Engineer: The target is bacterial large ribosomal subunit protein uL18: MKVKIGKHTSDRKANRLKKKIRIRKTVTGTAERPRLCVFRSGKHMYAQIINDVDGTTLVAVSSLGNEDKSGIELAKHVGVEAAKAATSKKITSVVFDRNGYLYHGRIKSLAEGAREGGLNF

The starting antibody Fv, with heavy (HC) and light (LC) chains each numbered sequentially, is: VH: QVQLQQPGAELVKPGASVKLSCKASGYTFKTHFMNWVKQRPGQGLEWIGNIFPGNGLTNYNEKFKRKATLTVDTSSSTAYMQLSSLTSDDSAVYYCVRMGNVGVPDTYWGQGTLVTVSA VL: DIVMTQAAPSVSVTPGESVSISCRSSKSVSDGNGLQFLYWFLQRPGQSPQLLIYRASKRASGVPDRFSGSGSGTAFTLRISRVEAEDVGVYYCLQDMEPPETFGAGTKLELK

Structure prediction before any mutation:
């Protein structure tokens, strides 16, 4: 799909949209290895684990309500919480979807927390 | 095919221990929880606990925490449950179960081992 | 612990007719995403249990469409239409929302 970018569209938004479309073409979760997808909005981090075969969200966690941590530390905590929620539901293997973000900073820290919490990817 | 093989019966004396085995085949043993379930004759099902063979993580029903010990031998794809200090209340069928989850519902039960505690 | 209650210890049904089996949980077995952590098993005489329903309403592979599940939160129903002799056995509900996993006490289905 070709995205039409107007003169007033932020280059960062446009680039992220193009990356999202490209990643969706190559990252697909299954029932056996659902997709761990990350999202950030402002100072908060979100993680979902999704079975793309039937469109079911198996786990959803966020940093909302966490007042003790920020930045990298908060992202790692969200990763650990995603893993705890997943393993309590007997989900131990996922495919990681960085959702158009670069794999560093908060995104990398969330992934590391998820691995430390017991998810394999 | 997934198969869970259990011995048919064990006859044991009160106060002894018994170690029940569950040999798994047809899937990757290390990547799925193994569960244990008790059923006394003519009665319902009770979850004892589970073990994840990949890292040895165990979860126990508190009711059974002093009674049962779950272990695995990953080289033989075999799960074990040891029952200690046996009494007549421990006489039951014990199943191993590869239990499904909300995403992957496939569930496989062993045939069960009948444990009889008799003087 | 989440207590699973099957109020009827047994039900009797004429072959070809329908029956419903109830299960209630002491606490919601639905998560924040709307998933129902509720399962139904059938144990036929002399056999290991077999999965019939998962996620409260989805049939396991190979289960006839005359078995259906419904409900949410704390109240669930298994419906069996056009009951056959092979349906005789004990039906259990199970939750795995939180440890320990807990079963209902079972409901025995008998033919009249």
């Amino acid at each position: 799909m070709k995205v039409k970018i107007g003169k007033h569209t932020s280059d960062r938004k446009a680039n992220r949209l193009k990356k999202k479309i490209r990643i969706r073409k190559t990252v697909t979760g299954t029932a056996e290895r659902p997709r761990l997808c990350v999202f950030r909005s402002g100072k908060h981090m979100y993680a979902q684990i999704i079975n793309d075969v039937d469109g079911t969200t198996l786990v959803a966690v966020s940093s909302l309500g966490n007042e003790d941590k920020s930045g990298i530390e908060l992202a790692k905590h969200v990763g650990v919480e995603a893993a705890k929620a997943a393993t309590s539901k007997k989900i131990t293997s996922v495919v990681f979807d960085r959702n158009g973000y670069l794999y560093h900073g908060r995104i990398k820290s969330l992934a590391e927390g998820a691995r430390e919490g017991g998810l394999n990817f | 095919q997934v198969q869970l093989q259990q011995p048919g019966a064990e006859l044991v004396k009160p106060g002894a221990s018994v170690k029940l085995s569950c040999k798994a085949s047809g899937y990757t043993f290390k990547t799925h929880f193994m569960n244990w379930v008790k059923q006394r004759p003519g009665q319902g099902l009770e979850w004892i606990g589970n073990i994840f063979p990949g890292n040895g993580l165990t979860n126990y029903n508190e009711k059974f925490k002093r009674k049962a010990t779950l272990t695995v031998d990953t080289s033989s794809s075999t799960a074990y449950m040891q029952l200690s200090s046996l009494t007549s209340d421990d006489s039951a069928v014990y199943y191993c179960v590869r239990m499904g989850n909300v995403g992957v519902p496939d569930t496989y039960w062993g045939q069960g081992t009948l444990v009889t505690v008799s003087a | 612990d989440i207590v699973m209650t099957q109020a009827a210890p047994s039900v009797s049904v004429t072959p070809g007719e329908s029956v419903s089996i109830s299960c209630r949980s002491s606490k919601s077995v639905s998560d924040g995403n709307g998933l129902q952590f509720l399962y139904w098993f059938l144990q036929r005489p002399g056999q290991s249990p077999q999965l019939l329903i998962y996620r409260a309403s989805k049939r396991a592979s190979g289960v006839p469409d005359r078995f259906s599940g419904s409900g949410s939160g704390t109240a669930f129903t298994l419906r069996i239409s056009r009951v056959e002799a092979e349906d005789v056995g004990v039906y259990y509900c199970l939750q795995d929302m939180e440890p320990p996993e807990t079963f209902g006490a079972g409901t025995k289905l008998e033919l009249k």

Analyst: All structures and outcomes here are computed predictions, untested by experiment.

Engineer: After HC F52Y and LC D31S in the first round, how well does this Fv bind?

Analyst: Better than before, by prediction, so this becomes the template for further edits. HC Y52 rests against target T92 as phenylalanine does, while adding a hydroxyl. LC S31 gives up the aspartate's salt bridge to target K89. Elsewhere, LC P99 settles against target S88, and LC R55 loses its hydrogen bond to target T56. Neither edit can take the credit alone.

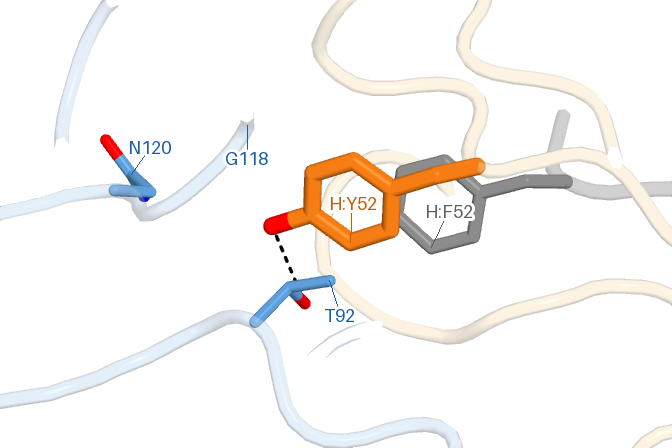
HC F52Y is shown with the old side chain gray, the new one orange, and target T92, G118 and N120 blue. Each close-up shows one of several predicted models, with close polar atoms joined by dashes; the text follows the consensus of the predictions, so the two can differ.

Engineer: Should I expect LC F37Y to leave binding intact, or change it?

Analyst: Expect a change for the worse, so the template stays. LC F37 lies against target K89, whereas the tyrosine variant has no reliable placement on the target. The contacts don't reveal why a hydroxyl matters here.

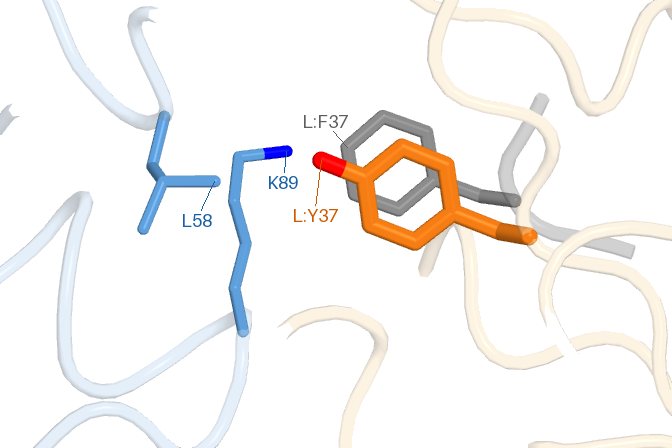
LC F37Y is shown beside target L58 and K89.

Engineer: If HC F33V were adopted, would it be worth keeping?

Analyst: No, predicted binding declines. The phenylalanine ring spans target T87, K90 and T92, and with valine the complex becomes uncertain. Valine is also hydrophobic, but may be too small to cover that patch.

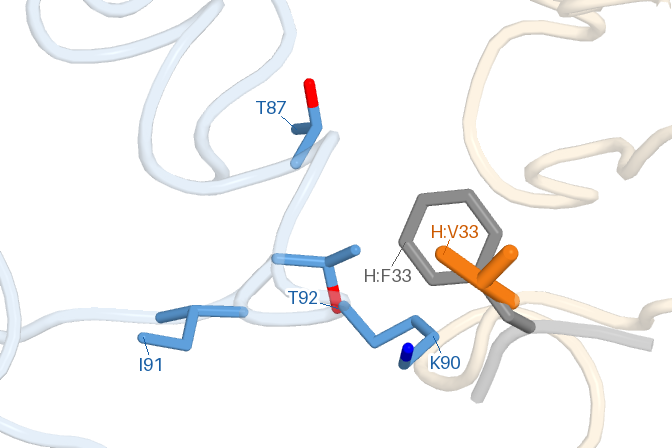
HC F33V is shown with target T87, K90, I91 and T92.

Engineer: How well does it bind after HC Y52F and HC V104I?

Analyst: Far less well, by prediction, and both are dropped. In the template, HC Y52 meets target T92 and HC V104 fits against target A31 and E32; the variant finds no convincing fit. Losing the hydroxyl or crowding that target loop could be responsible, but this round cannot separate them.

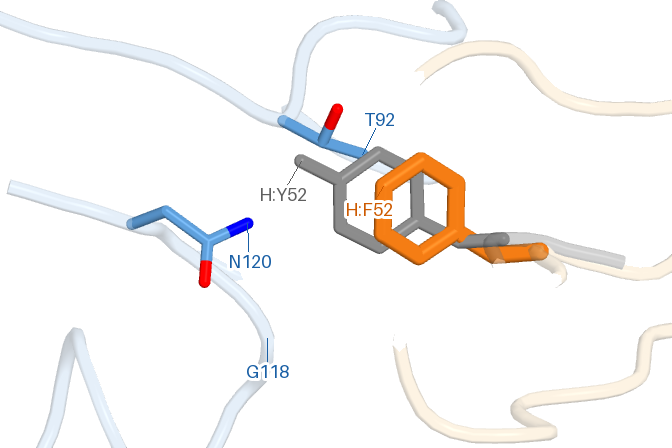
HC Y52F is shown near target T92, G118 and N120.

Engineer: Does LC N33L leave binding intact, or change it?

Analyst: It changes predicted binding for the better and joins the template. This CDR-L1 asparagine hydrogen-bonds to the backbone of target T57, while leucine lies along target T57, V59 and A60. Covering that largely nonpolar strand is probably worth more than a hydrogen bond that water can also supply.

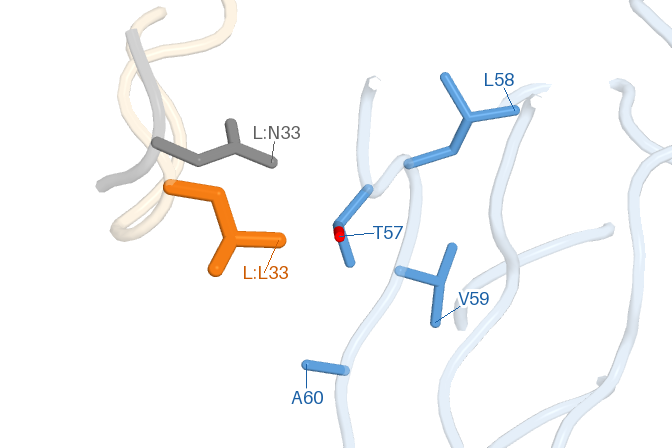
LC N33L is shown alongside target T57, L58, V59 and A60.

Engineer: Would HC H32F be worth keeping for binding purposes?

Analyst: No, modelled binding falls sharply. This CDR-H1 histidine has no lasting contact with the target, yet the phenylalanine variant cannot be placed reliably. Direct contacts don't explain it; the histidine may support the loop carrying HC F33.

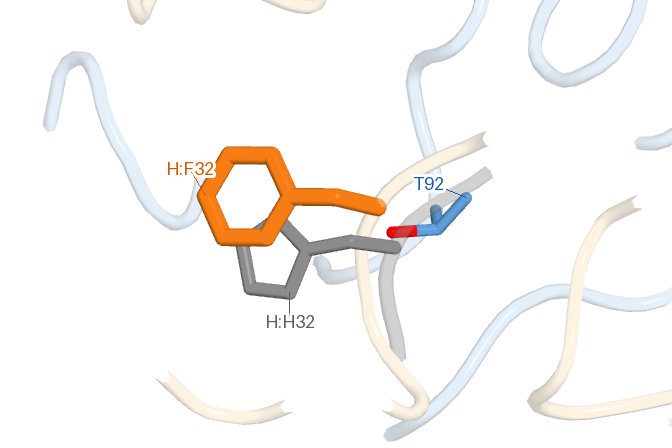
HC H32F is overlaid on the earlier design's pose, near target T92.

Engineer: After LC F37Y on the current template, how well does it bind?

Analyst: About as well as before, by prediction, so the template retains phenylalanine. Either ring leans on target K89, and the hydroxyl offers no evident gain. The same edit fares worse before LC N33L is present, which suggests that a better grip nearby makes it tolerable.

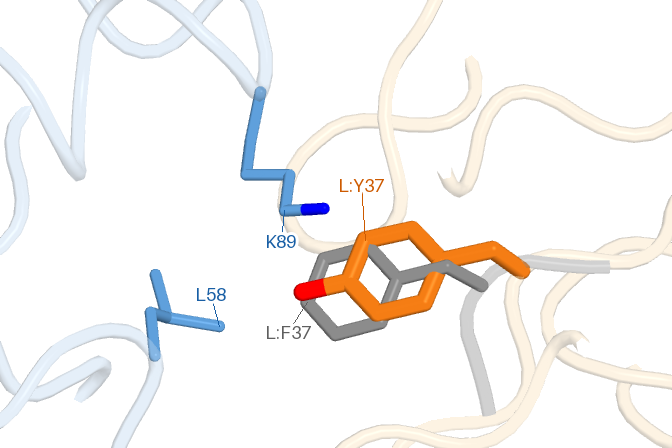
LC F37Y is shown with target L58 and K89.

Engineer: Should I expect HC G100E with HC V104K to change binding?

Analyst: Yes, expect it to be much worse; neither carries forward. In CDR-H3, HC G100 grazes target K90 and HC V104 sits against target A31 and E32. With both edits, no dependable binding mode emerges. Long, charged side chains may not fit here, even with acidic target E32 near the lysine, though either edit could be the cause.

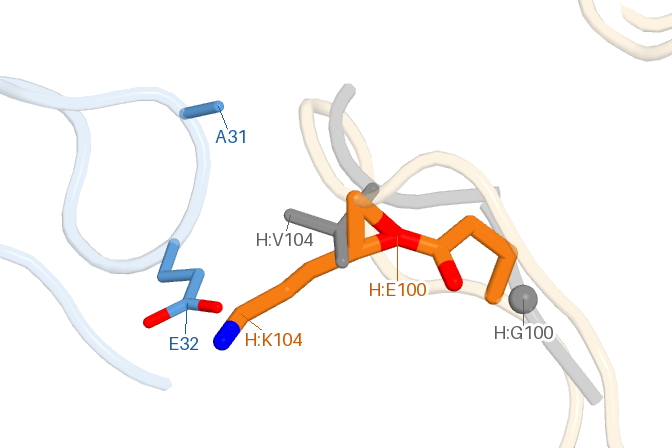
HC V104K and HC G100E are overlaid on the earlier design's pose, with target A31 and E32.

Engineer: If HC V102A were adopted, would it earn its place?

Analyst: No, predicted binding drops steeply. The valine only brushes target L58, but alanine leaves the Fv's position in doubt. So light a contact hardly explains the loss; perhaps the branched side chain helps shape CDR-H3.

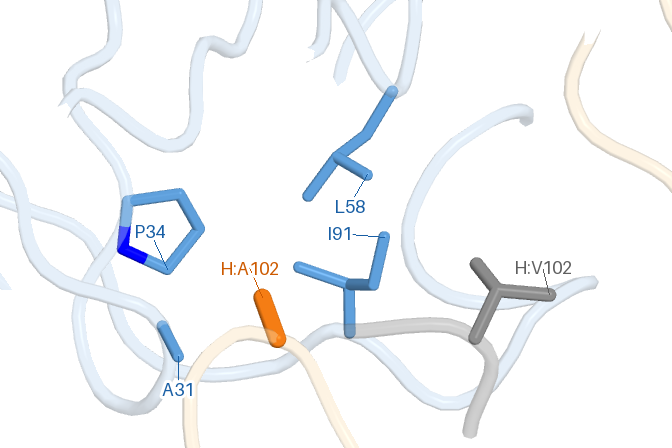
HC V102A is overlaid on the earlier design's pose, among target A31, P34, L58 and I91.

Engineer: How well does it bind after HC N101V?

Analyst: The prediction is far weaker binding, so asparagine stays. It presses against target K90 and hydrogen-bonds to that residue's backbone, while the valine variant has no trustworthy fit. Valine is similar in size, but its side chain cannot make that bond, which likely matters.

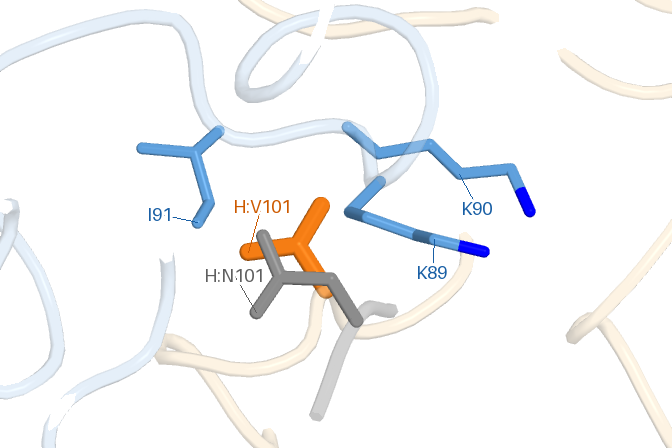
HC N101V is shown beside target K89, K90 and I91.

Engineer: Do HC Y52W and LC E101F together leave binding intact?

Analyst: They make predicted binding much worse and are discarded. HC Y52 contacts target T92, and LC E101 forms a salt bridge with target K90; afterwards the arrangement is unresolved. Removing the lysine's charge partner is a plausible cause, but the bulkier tryptophan may contribute.

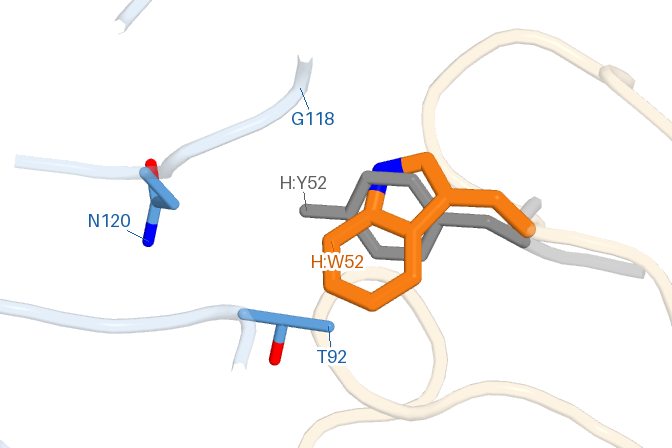
HC Y52W is overlaid on the earlier design's pose, near target T92, G118 and N120.

Engineer: Would HC N50F plus HC G100W be worth adopting?

Analyst: No, computed binding declines greatly. Both original residues just reach target K90, and the aromatic pair yields no credible complex. Large rings may crowd the space around that lysine, although neither edit is tested alone.

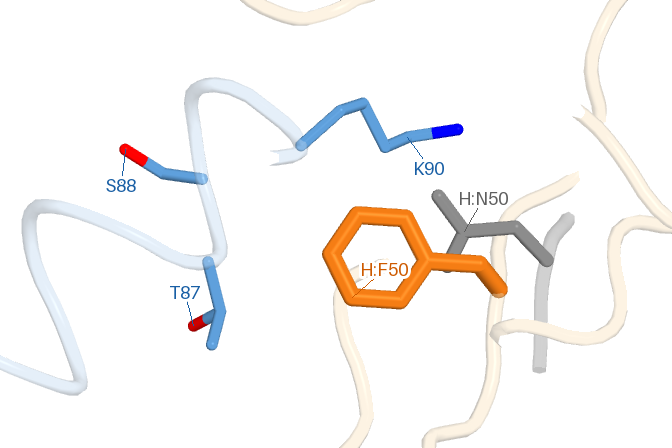
HC N50F is shown with target T87, S88 and K90.

Engineer: After HC G54K, how well does it bind?

Analyst: Far better, by prediction, and the edit enters the template. This CDR-H2 glycine makes no consistent target contact, whereas lysine reaches target N120, lying against it and forming a hydrogen bond. Its long chain and donor tip seem to extend the interface to an available polar partner.

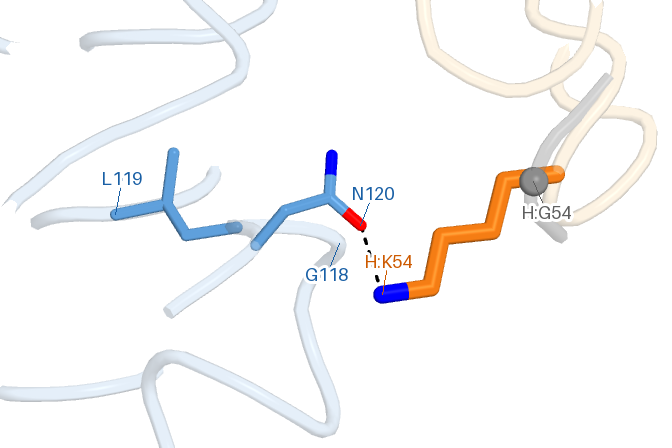
HC G54K is shown near target G118, L119 and N120.

Engineer: Should I expect LC P99D to preserve binding, or change it?

Analyst: Expect a large change for the worse, so proline remains. It skims target S88 from CDR-L3, and with aspartate the Fv has no clear placement. That faint contact explains little. Proline's rigidity may position LC D96 and LC E101, or another negative charge may be unwelcome beside them.

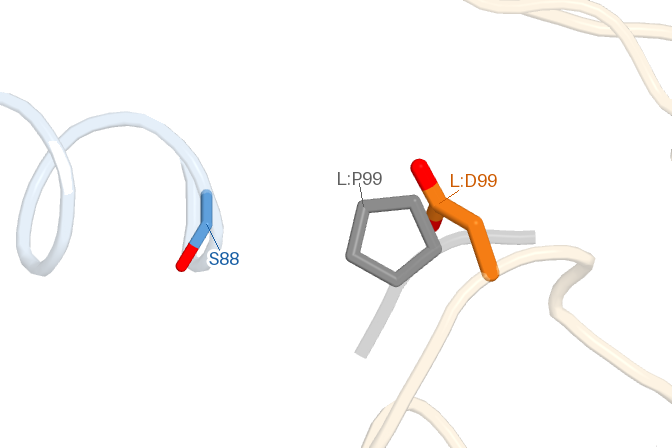
LC P99D is shown beside target S88.

Engineer: If HC F33I were adopted, would it be worth keeping?

Analyst: Not especially; predicted binding barely changes, and the template stands. Isoleucine covers target T87, K90 and T92 as phenylalanine does, while HC Y52 gains contact with target T87 and HC N101 with target I91. Hydrophobic bulk may matter more than aromaticity here, though valine's poorer result comes from an earlier template.

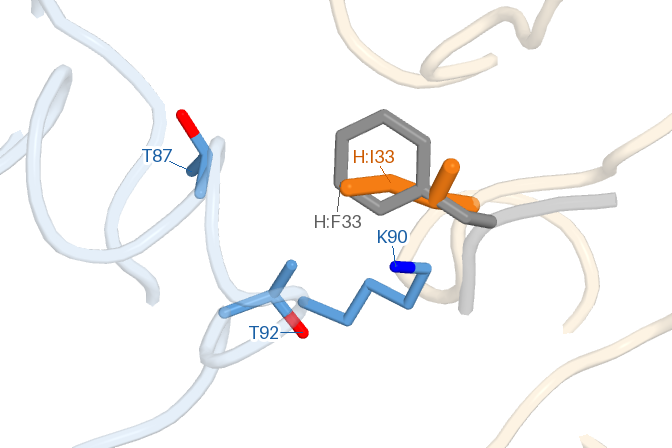
HC F33I is shown with target T87, K90 and T92.

Engineer: Which design is best overall?

Analyst: The one carrying HC F52Y, HC G54K, LC D31S and LC N33L. It is predicted to bind far better than the start, with moderate confidence in the interface. Its sequence is: VH: QVQLQQPGAELVKPGASVKLSCKASGYTFKTHFMNWVKQRPGQGLEWIGNIYPKNGLTNYNEKFKRKATLTVDTSSSTAYMQLSSLTSDDSAVYYCVRMGNVGVPDTYWGQGTLVTVSA VL: DIVMTQAAPSVSVTPGESVSISCRSSKSVSSGLGLQFLYWFLQRPGQSPQLLIYRASKRASGVPDRFSGSGSGTAFTLRISRVEAEDVGVYYCLQDMEPPETFGAGTKLELK

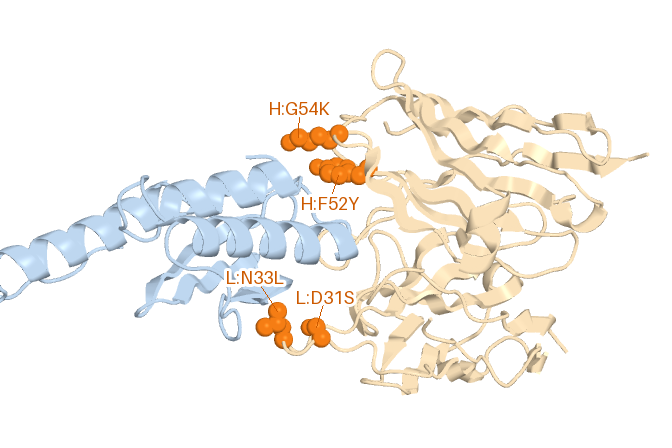
The final complex shows the target in pale blue, the binder in pale orange, and side chains that differ from the start as orange spheres.

Engineer: What does this target want from a binder?

Analyst: The predictions favor surrounding target K90 with acidic partners at LC D96 and LC E101, hydrophobic bulk at HC M99 and HC 33 (phenylalanine or isoleucine), and a hydrogen bond to its backbone from HC N101. Next door, LC F37 supplies a ring for target K89.

They also favor leucines at LC 33 and LC 35 along the target strand from T56 to A60, with LC R55 pairing with target D54. Target N120 suits long hydrogen-bonding side chains, HC K54 and HC Y52, the latter also bonding to the backbone of target G118. Compact HC V104 covers target A31 and E32.

They argue against shrinking HC 33 to valine and, less certainly because those edits come in pairs, against adding bulk around target K90 or replacing HC V104 or LC E101. They also favor retaining HC H32, HC V102 and LC P99: a residue with little target contact is not necessarily free to change.